# A minibinder against the toxin of a bacterial toxin-antitoxin system

An arginine at the end of a short helix marked this site on the target, the toxin component of a bacterial toxin-antitoxin system. It lay between an exposed patch of valine and isoleucine and a set of loops bearing threonine, tyrosine and histidine. The binder was an 87-residue helical miniprotein.

Target sequence: MIIQWNDEKNTVLKRIRGVSFEQIVILLEENTMIDMLDHPNKEKYGNQKLMLFNIENYIYVVPAVIEGESIFLKTIYPSRKYTEKYLRDNK

Starting binder: QSNYTMAEARAAMEEFKRTGSADKMKLLIEILEAIAKRSGEELEQAIQALKIAILLVEERAKTDPEFRRLYQALVRIFNEADIRNAQ

Computed backbone of the complex, before any changes:
């Protein structure tokens, strides 16, 4: 399995969100992914998956394109919706 | 109304790289902010240009207040566009 990303995107994510694709690689290697979902926008992103990770008690979403043995990580963003769903379980 | 194109964004970017001019970066930001409100390939291209622009100005932003304001505008526009595009 080959995990790839755009290096300039990774640099910017480190600077403005305090997260990185290397951090995601570590979480994948530790088998700590919370869930993997089909991308809800099937018309635009039909071959993308959403990988969900718990980072410092908040859910981050990593959209990824999976083709054969390669995984391309697109971005990393925090999600209130998935944090509430997976970590808070509110009523 | 703005009819800006990515060709104009790339030209402004190249002029900034050549001159270091804050005015050229201000123009680039104006163009990219307008394009980043669109969708599809243009939105993705604007996001790519925004991240490059952030990297080009970040060192000067540490010591130059004008470039600090430009950096903050770039970061805001990039962050909103990147998240919207991913959804």
């Amino acid at each position: 399995m080959i995990i790839q990303w755009n290096d300039e995107k990774n640099t910017v994510l480190k600077r403005i969100r305090g997260v990185s694709f290397e951090q995601i690689v570590i979480l994948l290697e530790e088998n700590t992914m919370i869930d993997m979902l089909d991308h809800p926008n099937k018309e635009k992103y039909g071959n993308q998956k959403l990988m969900l990770f718990n980072i410092e008690n908040y859910i981050y979403v990593v959209p990824a394109v999976i083709e054969g043995e390669s995984i391309f990580l697109k971005t990393i963003y925090p999600s209130r919706k998935y944090t509430e769903k997976y970590l808070r379980d509110n009523k | 109304q703005s009819n800006y194109t990515m060709a104009e964004a790339r030209a402004a970017m190249e002029e900034f790289k050549r001159t270091g001019s804050a005015d050229k970066m201000k123009l680039l930001i104006e163009i990219l902010e307008a394009i980043a409100k669109r969708s599809g390939e243009e939105l993705e291209q604007a996001i790519q240009a925004l991240k490059i622009a952030i990297l080009l100005v970040e060192e000067r932003a540490k010591t130059d207040p004008e470039f600090r304001r430009l950096y903050q505008a770039l970061v805001r526009i990039f962050n909103e566009a990147d998240i919207r595009n991913a959804q």

All structures and binding effects here were model predictions, and experiments might show otherwise.

At the start, binder helix 3 lay along target E8, K9, T11, V12 and R15. Helix 4 crossed target I16 and that arginine, R17, then continued toward the loops. Each round made a substitution in the parent sequence, meaning the best design up to that point.

## Along the target helix and its edge

Round 1 made L55→H in binder helix 3, and the variant was predicted to bind far more weakly than the parent sequence. The leucine had rested against target E8, T11 and V12, whereas the histidine variant could not be placed reliably. A rigid, polar ring probably suited this largely nonpolar contact poorly. L55 stayed.

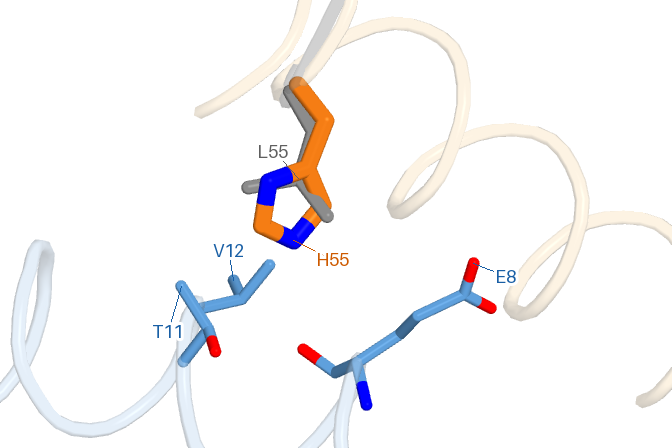
L55→H laid onto the earlier design's pose, with the old side chain in gray, the new one in orange, and target E8, T11 and V12 in blue. Throughout, dashed lines are the polar contacts of just the one model drawn; a bond that most other predictions lack is treated as absent in the text.

In round 2, Y71→Q in helix 4 was predicted to bind worse. The tyrosine had only grazed target R15, yet with glutamine the binder's placement became uncertain. So marginal a contact did not explain the loss, although the ring may have supported the binder's own fold. Y71 was retained.

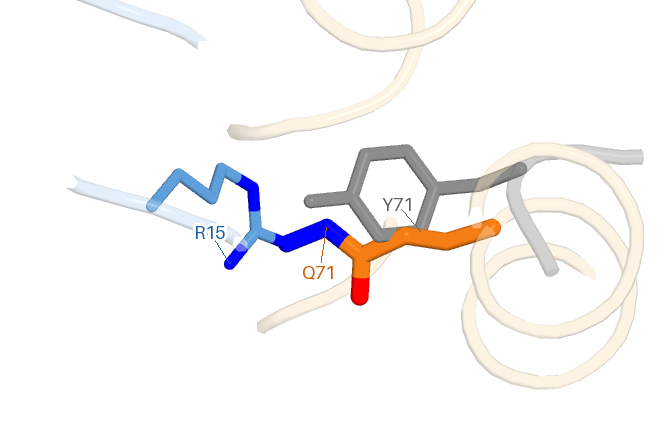
Binder Y71→Q beside target R15.

Round 3 shortened an acid in helix 3 with E58→D, which was predicted to bind better. Glutamate had formed a salt bridge with target R15, and aspartate kept it while also packing against the arginine. The shorter side chain may have made a snugger pair in this particular background. D58 entered the parent sequence.

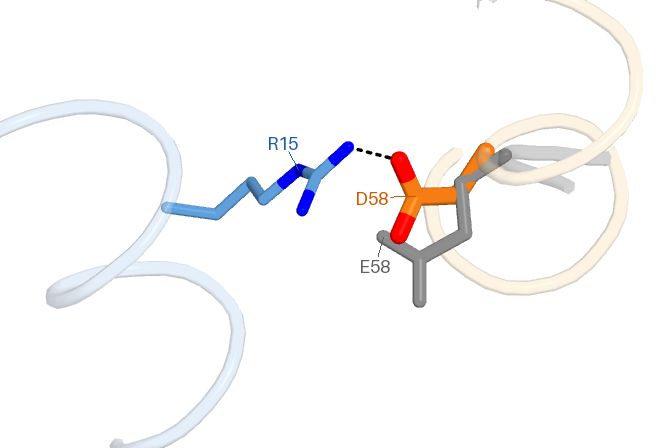
Binder E58→D beside target R15.

With D82→N in helix 4, the round 4 variant was predicted to bind far worse. The aspartate had made salt bridges to target K9 and R17 and a hydrogen bond to T75. Asparagine left no dependable model of the complex. Because the amide has nearly the same shape, the missing negative charge was the likely cause. D82 stayed.

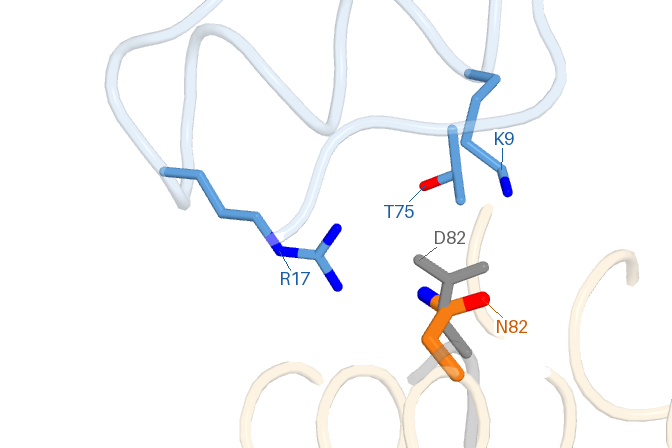
Binder D82→N laid onto the earlier design's pose, with target K9, R17 and T75.

Round 5 tried F78→L, one turn back along helix 4, and this design was predicted to bind much more weakly. The phenylalanine had covered target K9, V12 and I16, while the leucine variant settled into no convincing position. Leucine preserved the hydrophobic character, which suggested that the ring's size or flat face mattered too. F78 was kept.

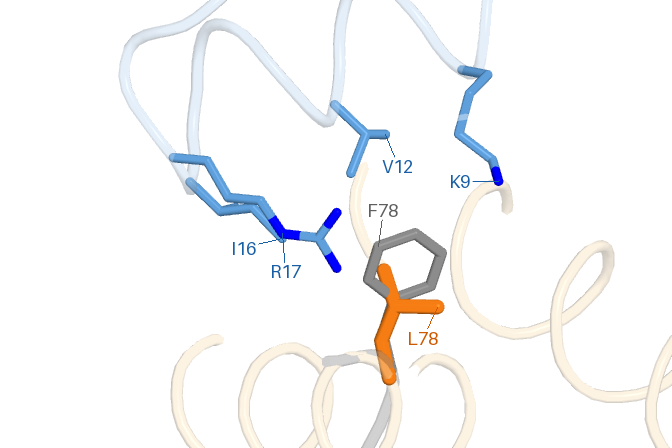
Binder F78→L laid onto the earlier design's pose, with target K9, V12, I16 and R17.

## Around target K9 and the binder's C-terminus

The round 6 substitution, I47→V in helix 3, was predicted to bind more tightly. Isoleucine had made no consistent contact with the target, and valine only brushed target K9. At the binder's C-terminus, Q87 gained a backbone hydrogen bond to target N41. A small shift in how the helices sat was possible, but the local contacts did not explain the gain. V47 was carried forward alongside D58.

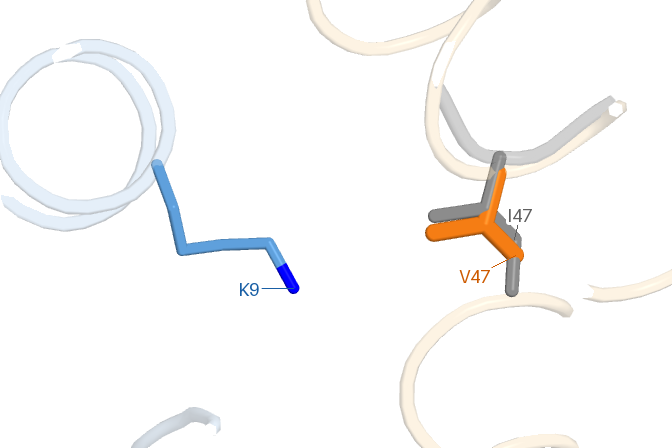
Binder I47→V near target K9.

Round 7 trimmed the terminal residue with Q87→A, and the result was predicted to bind worse. The backbone hydrogen bond to target N41 disappeared, leaving alanine in faint contact with target H39 and Y77. Binder N85 also lost a hydrogen bond to target Y45. A longer side chain may have helped seat the end of the chain against these loops. Q87 remained.

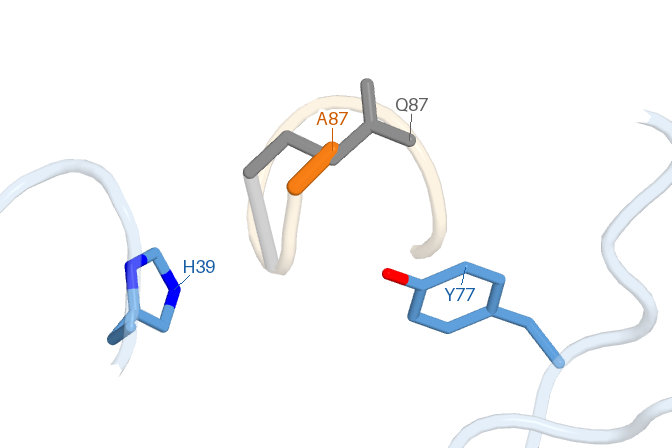
Binder Q87→A near target H39 and Y77.

In round 8, K51→V in helix 3 gave a design predicted to bind far more tightly. Lysine had hydrogen-bonded to target N6 and lain against E8, K9 and V12. Valine gave up the hydrogen bond but kept that packing. Elsewhere, binder E44 gained a salt bridge with target K74, binder I52 met target E8, and binder F78 reached target L13, although binder Q87 lost its bond to target N41.

A compact, nonpolar residue probably let the helices sit closer, and it also removed a positive charge from beside target K9. V51 joined the parent sequence.

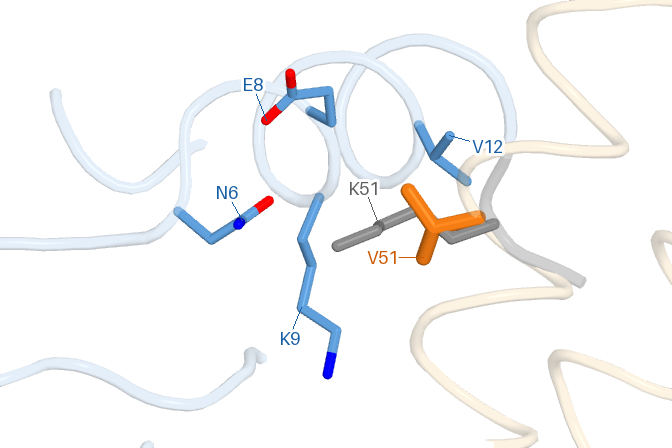
Binder K51→V among target N6, E8, K9 and V12.

Round 9 returned to the terminus with Q87→R, and predicted binding was essentially unchanged. By now the glutamine only skimmed target H39, N41, Y45 and Y77, and arginine did the same. Either long, polar side chain seemed acceptable at this loosely held end, where the added charge found no partner. The parent sequence kept Q87.

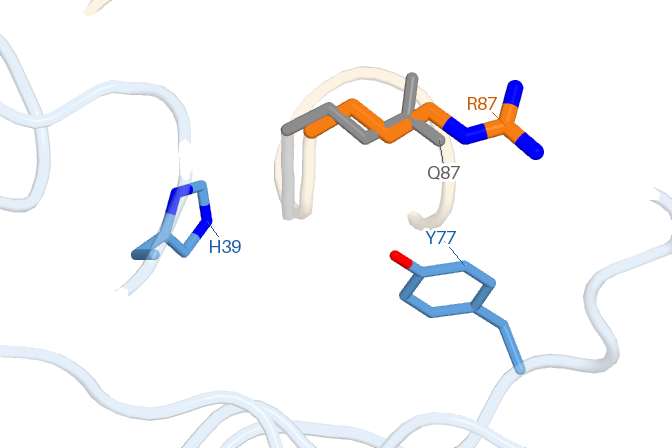
Binder Q87→R near target H39 and Y77.

Round 10 introduced V51→E, which was predicted to bind more weakly. Glutamate formed a salt bridge with target K9 and still lay against K9 and V12, but no longer against E8. Binder I52 also lost target E8, and binder F78 lost target L13. Those same contacts had been absent with lysine at position 51, suggesting that a long side chain of either charge hindered close packing. V51 stayed.

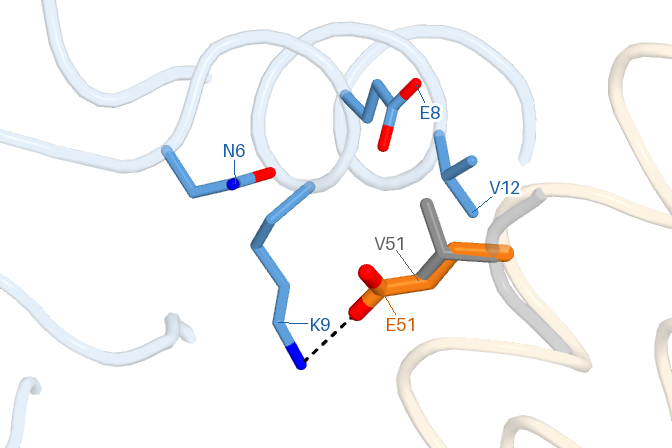
Binder V51→E among target N6, E8, K9 and V12.

## The target arginines and neighbouring loops

In round 11, N79→E in helix 4 was predicted to bind about as well as the parent sequence. A hydrogen bond to target R17 became a salt bridge, and the glutamate also leaned on target I16, while binder F78 lost contact with target L13. The gains and the loss may have cancelled out. N79 was retained.

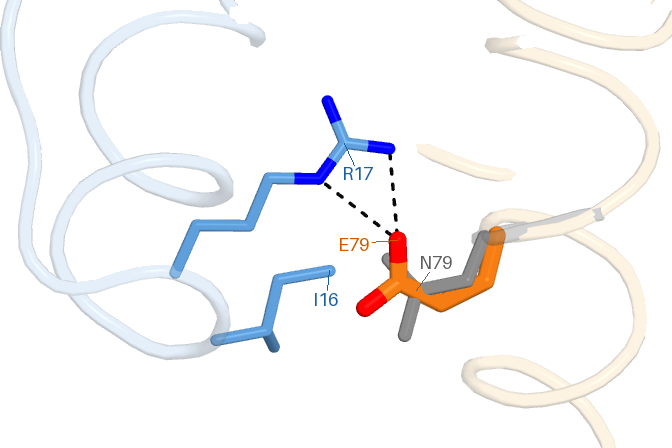
Binder N79→E beside target I16 and R17.

The round 12 variant, D82→Y, was predicted to bind far more weakly. Aspartate had paired with target K9 and R17 while both hydrogen-bonding to and resting against T75. With tyrosine, no trustworthy arrangement emerged. The substitution removed the charge and probably added more bulk than this polar junction could hold, so D82 remained in the parent sequence.

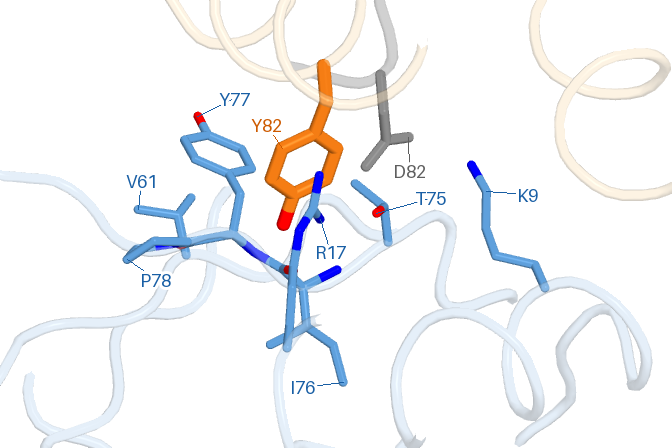
Binder D82→Y with surrounding target residues, including K9, R17, T75 and Y77.

Round 13 restored the starting residue with D58→E, and predicted binding hardly moved. Both acids formed the salt bridge with target R15. The advantage of aspartate in round 3 thus appeared to depend on the surrounding sequence, and its extra packing against the arginine was no longer present in a parent carrying V47 and V51. D58 stayed.

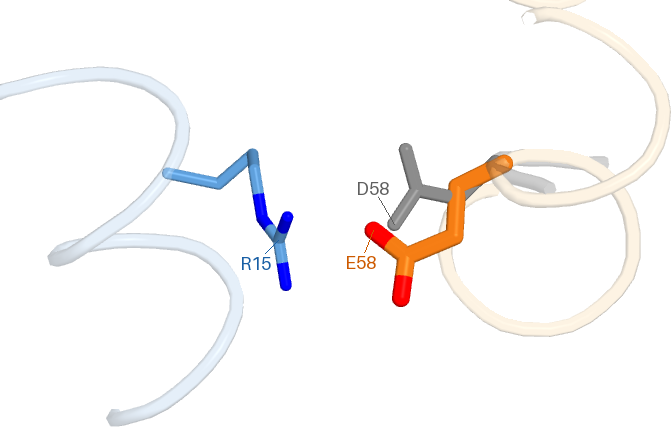
Binder D58→E beside target R15.

Round 14 placed A86→L at the end of helix 4, giving a variant predicted to bind worse. Like alanine, leucine made a backbone hydrogen bond to target H39 and sat against Y77, and it additionally reached target P63 and T75. These extra contacts did not account for the decline, though the larger side chain may have crowded a shallow recess. A86 was kept.

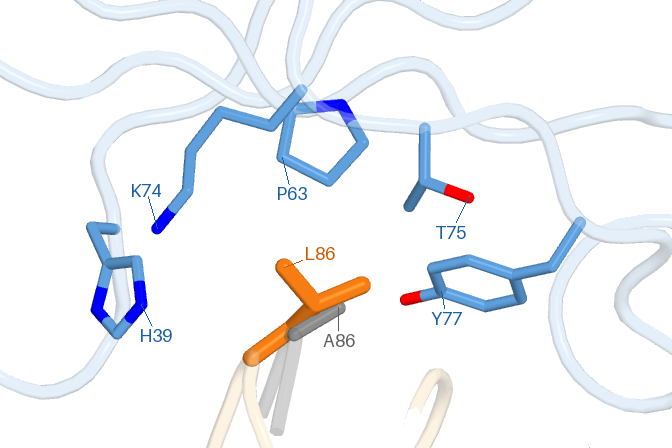
Binder A86→L among target H39, P63, K74, T75 and Y77.

In round 15, D82→N was repeated on the current parent sequence and was predicted to bind far worse. The aspartate's network with target K9, R17 and T75 again gave way to an uncertain complex. The improved packing along binder helix 3 apparently could not make up for a neutral residue here. D82 was retained.

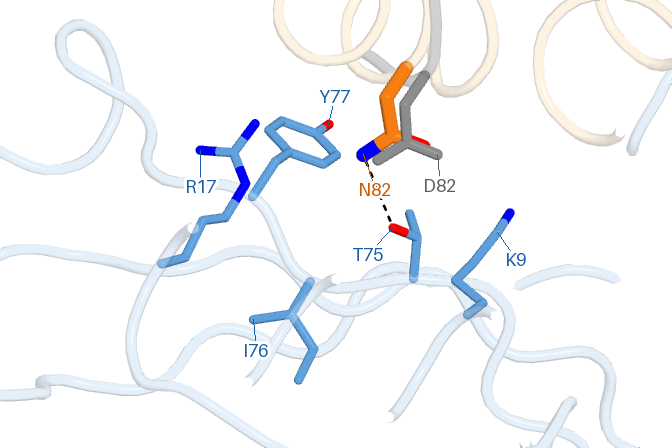
Binder D82→N among target K9, R17, T75, I76 and Y77.

## The hydrophobic centre and the rim

With F78→Q, the round 16 design was predicted to bind much more weakly. Phenylalanine had spanned target K9, V12, L13 and I16, whereas glutamine made only glancing contact with K9, I16 and R17. Together with the leucine result, this suggested that the patch needed a broad hydrophobic surface, which neither smaller residue supplied. F78 stayed.

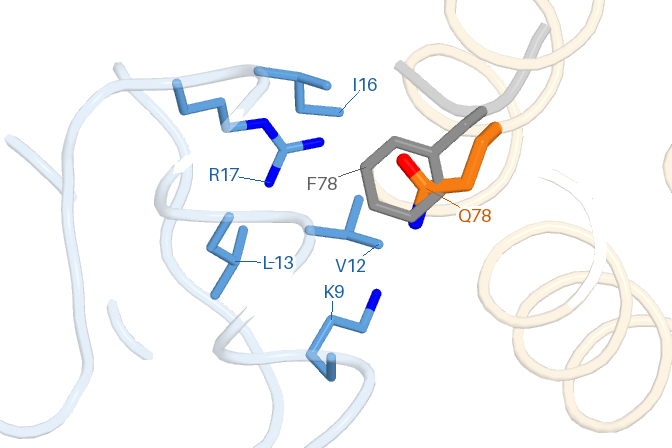
Binder F78→Q facing target K9, V12, L13, I16 and R17.

Round 17 made S39→T in a binder loop, with no appreciable change in predicted binding. Serine and threonine each lay just within reach of target K44, so the added methyl group probably had little to engage. The substitution was not carried forward.

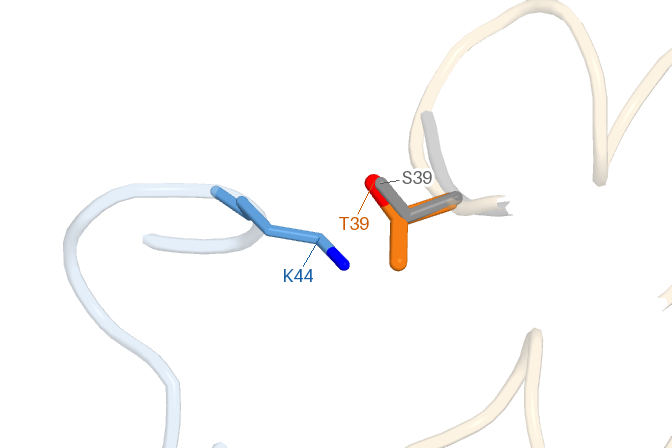
Binder S39→T near target K44.

In round 18, I52→Y in helix 3 was predicted to bind about as tightly as the parent sequence. Tyrosine rested on target E8 as isoleucine had, and binder Q48 gained a hydrogen bond to target N6. This edge position seemed to have room for a ring without profiting from it. I52 remained.

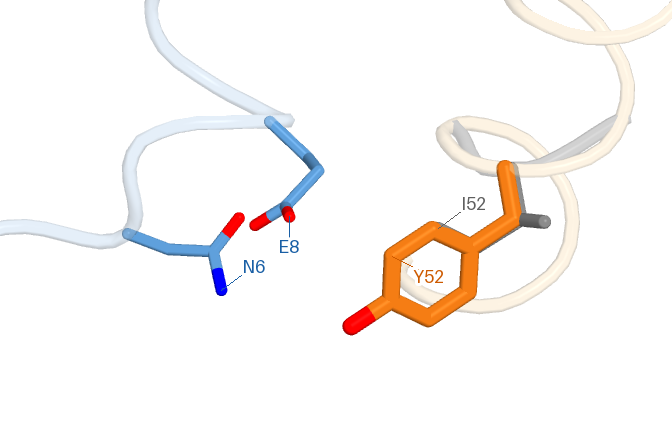
Binder I52→Y near target N6 and E8.

## The whole interface

The best design of the series was the round 8 variant, I47→V/K51→V/E58→D. It was predicted to bind far better than the starting binder, and its interface was modelled with confidence.

Final binder: QSNYTMAEARAAMEEFKRTGSADKMKLLIEILEAIAKRSGEELEQAVQALVIAILLVDERAKTDPEFRRLYQALVRIFNEADIRNAQ

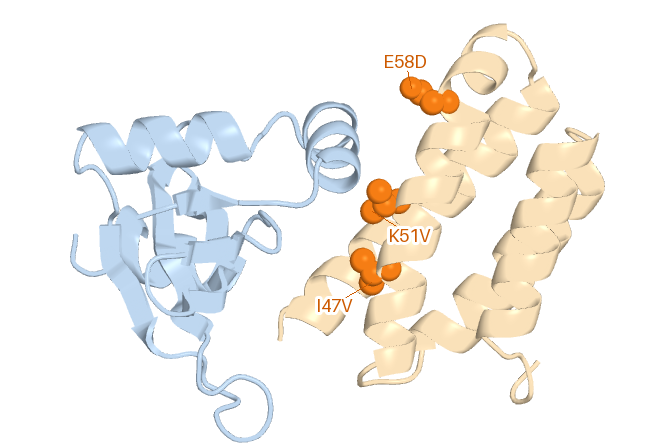
The final complex, with the target in pale blue, the binder in pale orange, and the side chains of I47→V/K51→V/E58→D as orange spheres.

The predictions favored a binder that covered the target helix with close-fitting hydrophobic side chains. This meant a phenylalanine at binder position 78 over target K9, V12, L13 and I16, a leucine at 55 against target E8, T11 and V12, and a compact valine at 51. Binder I54 and V75 extended that surface but were not varied. Valine was also preferred to isoleucine at 47, for unclear reasons.

Around this centre, the predictions favored acids facing the target's basic residues. Aspartate at binder position 82, between target K9, R17 and T75, tolerated neither replacement tried, while either acid at 58 served target R15 in the final background. Near the target loops, alanine was preferred at binder position 86 and a long polar residue at 87. Binder positions 39, 52 and 79 each accepted the one alternative tested.

The changes to avoid, by these predictions, were removing the charge at 82, giving up the aromatic ring at 78 or 71, putting histidine at 55, placing a long charged residue at 51, enlarging 86 to leucine, and trimming 87 to alanine. An added salt bridge brought no predicted benefit when it came at the expense of packing across the target helix.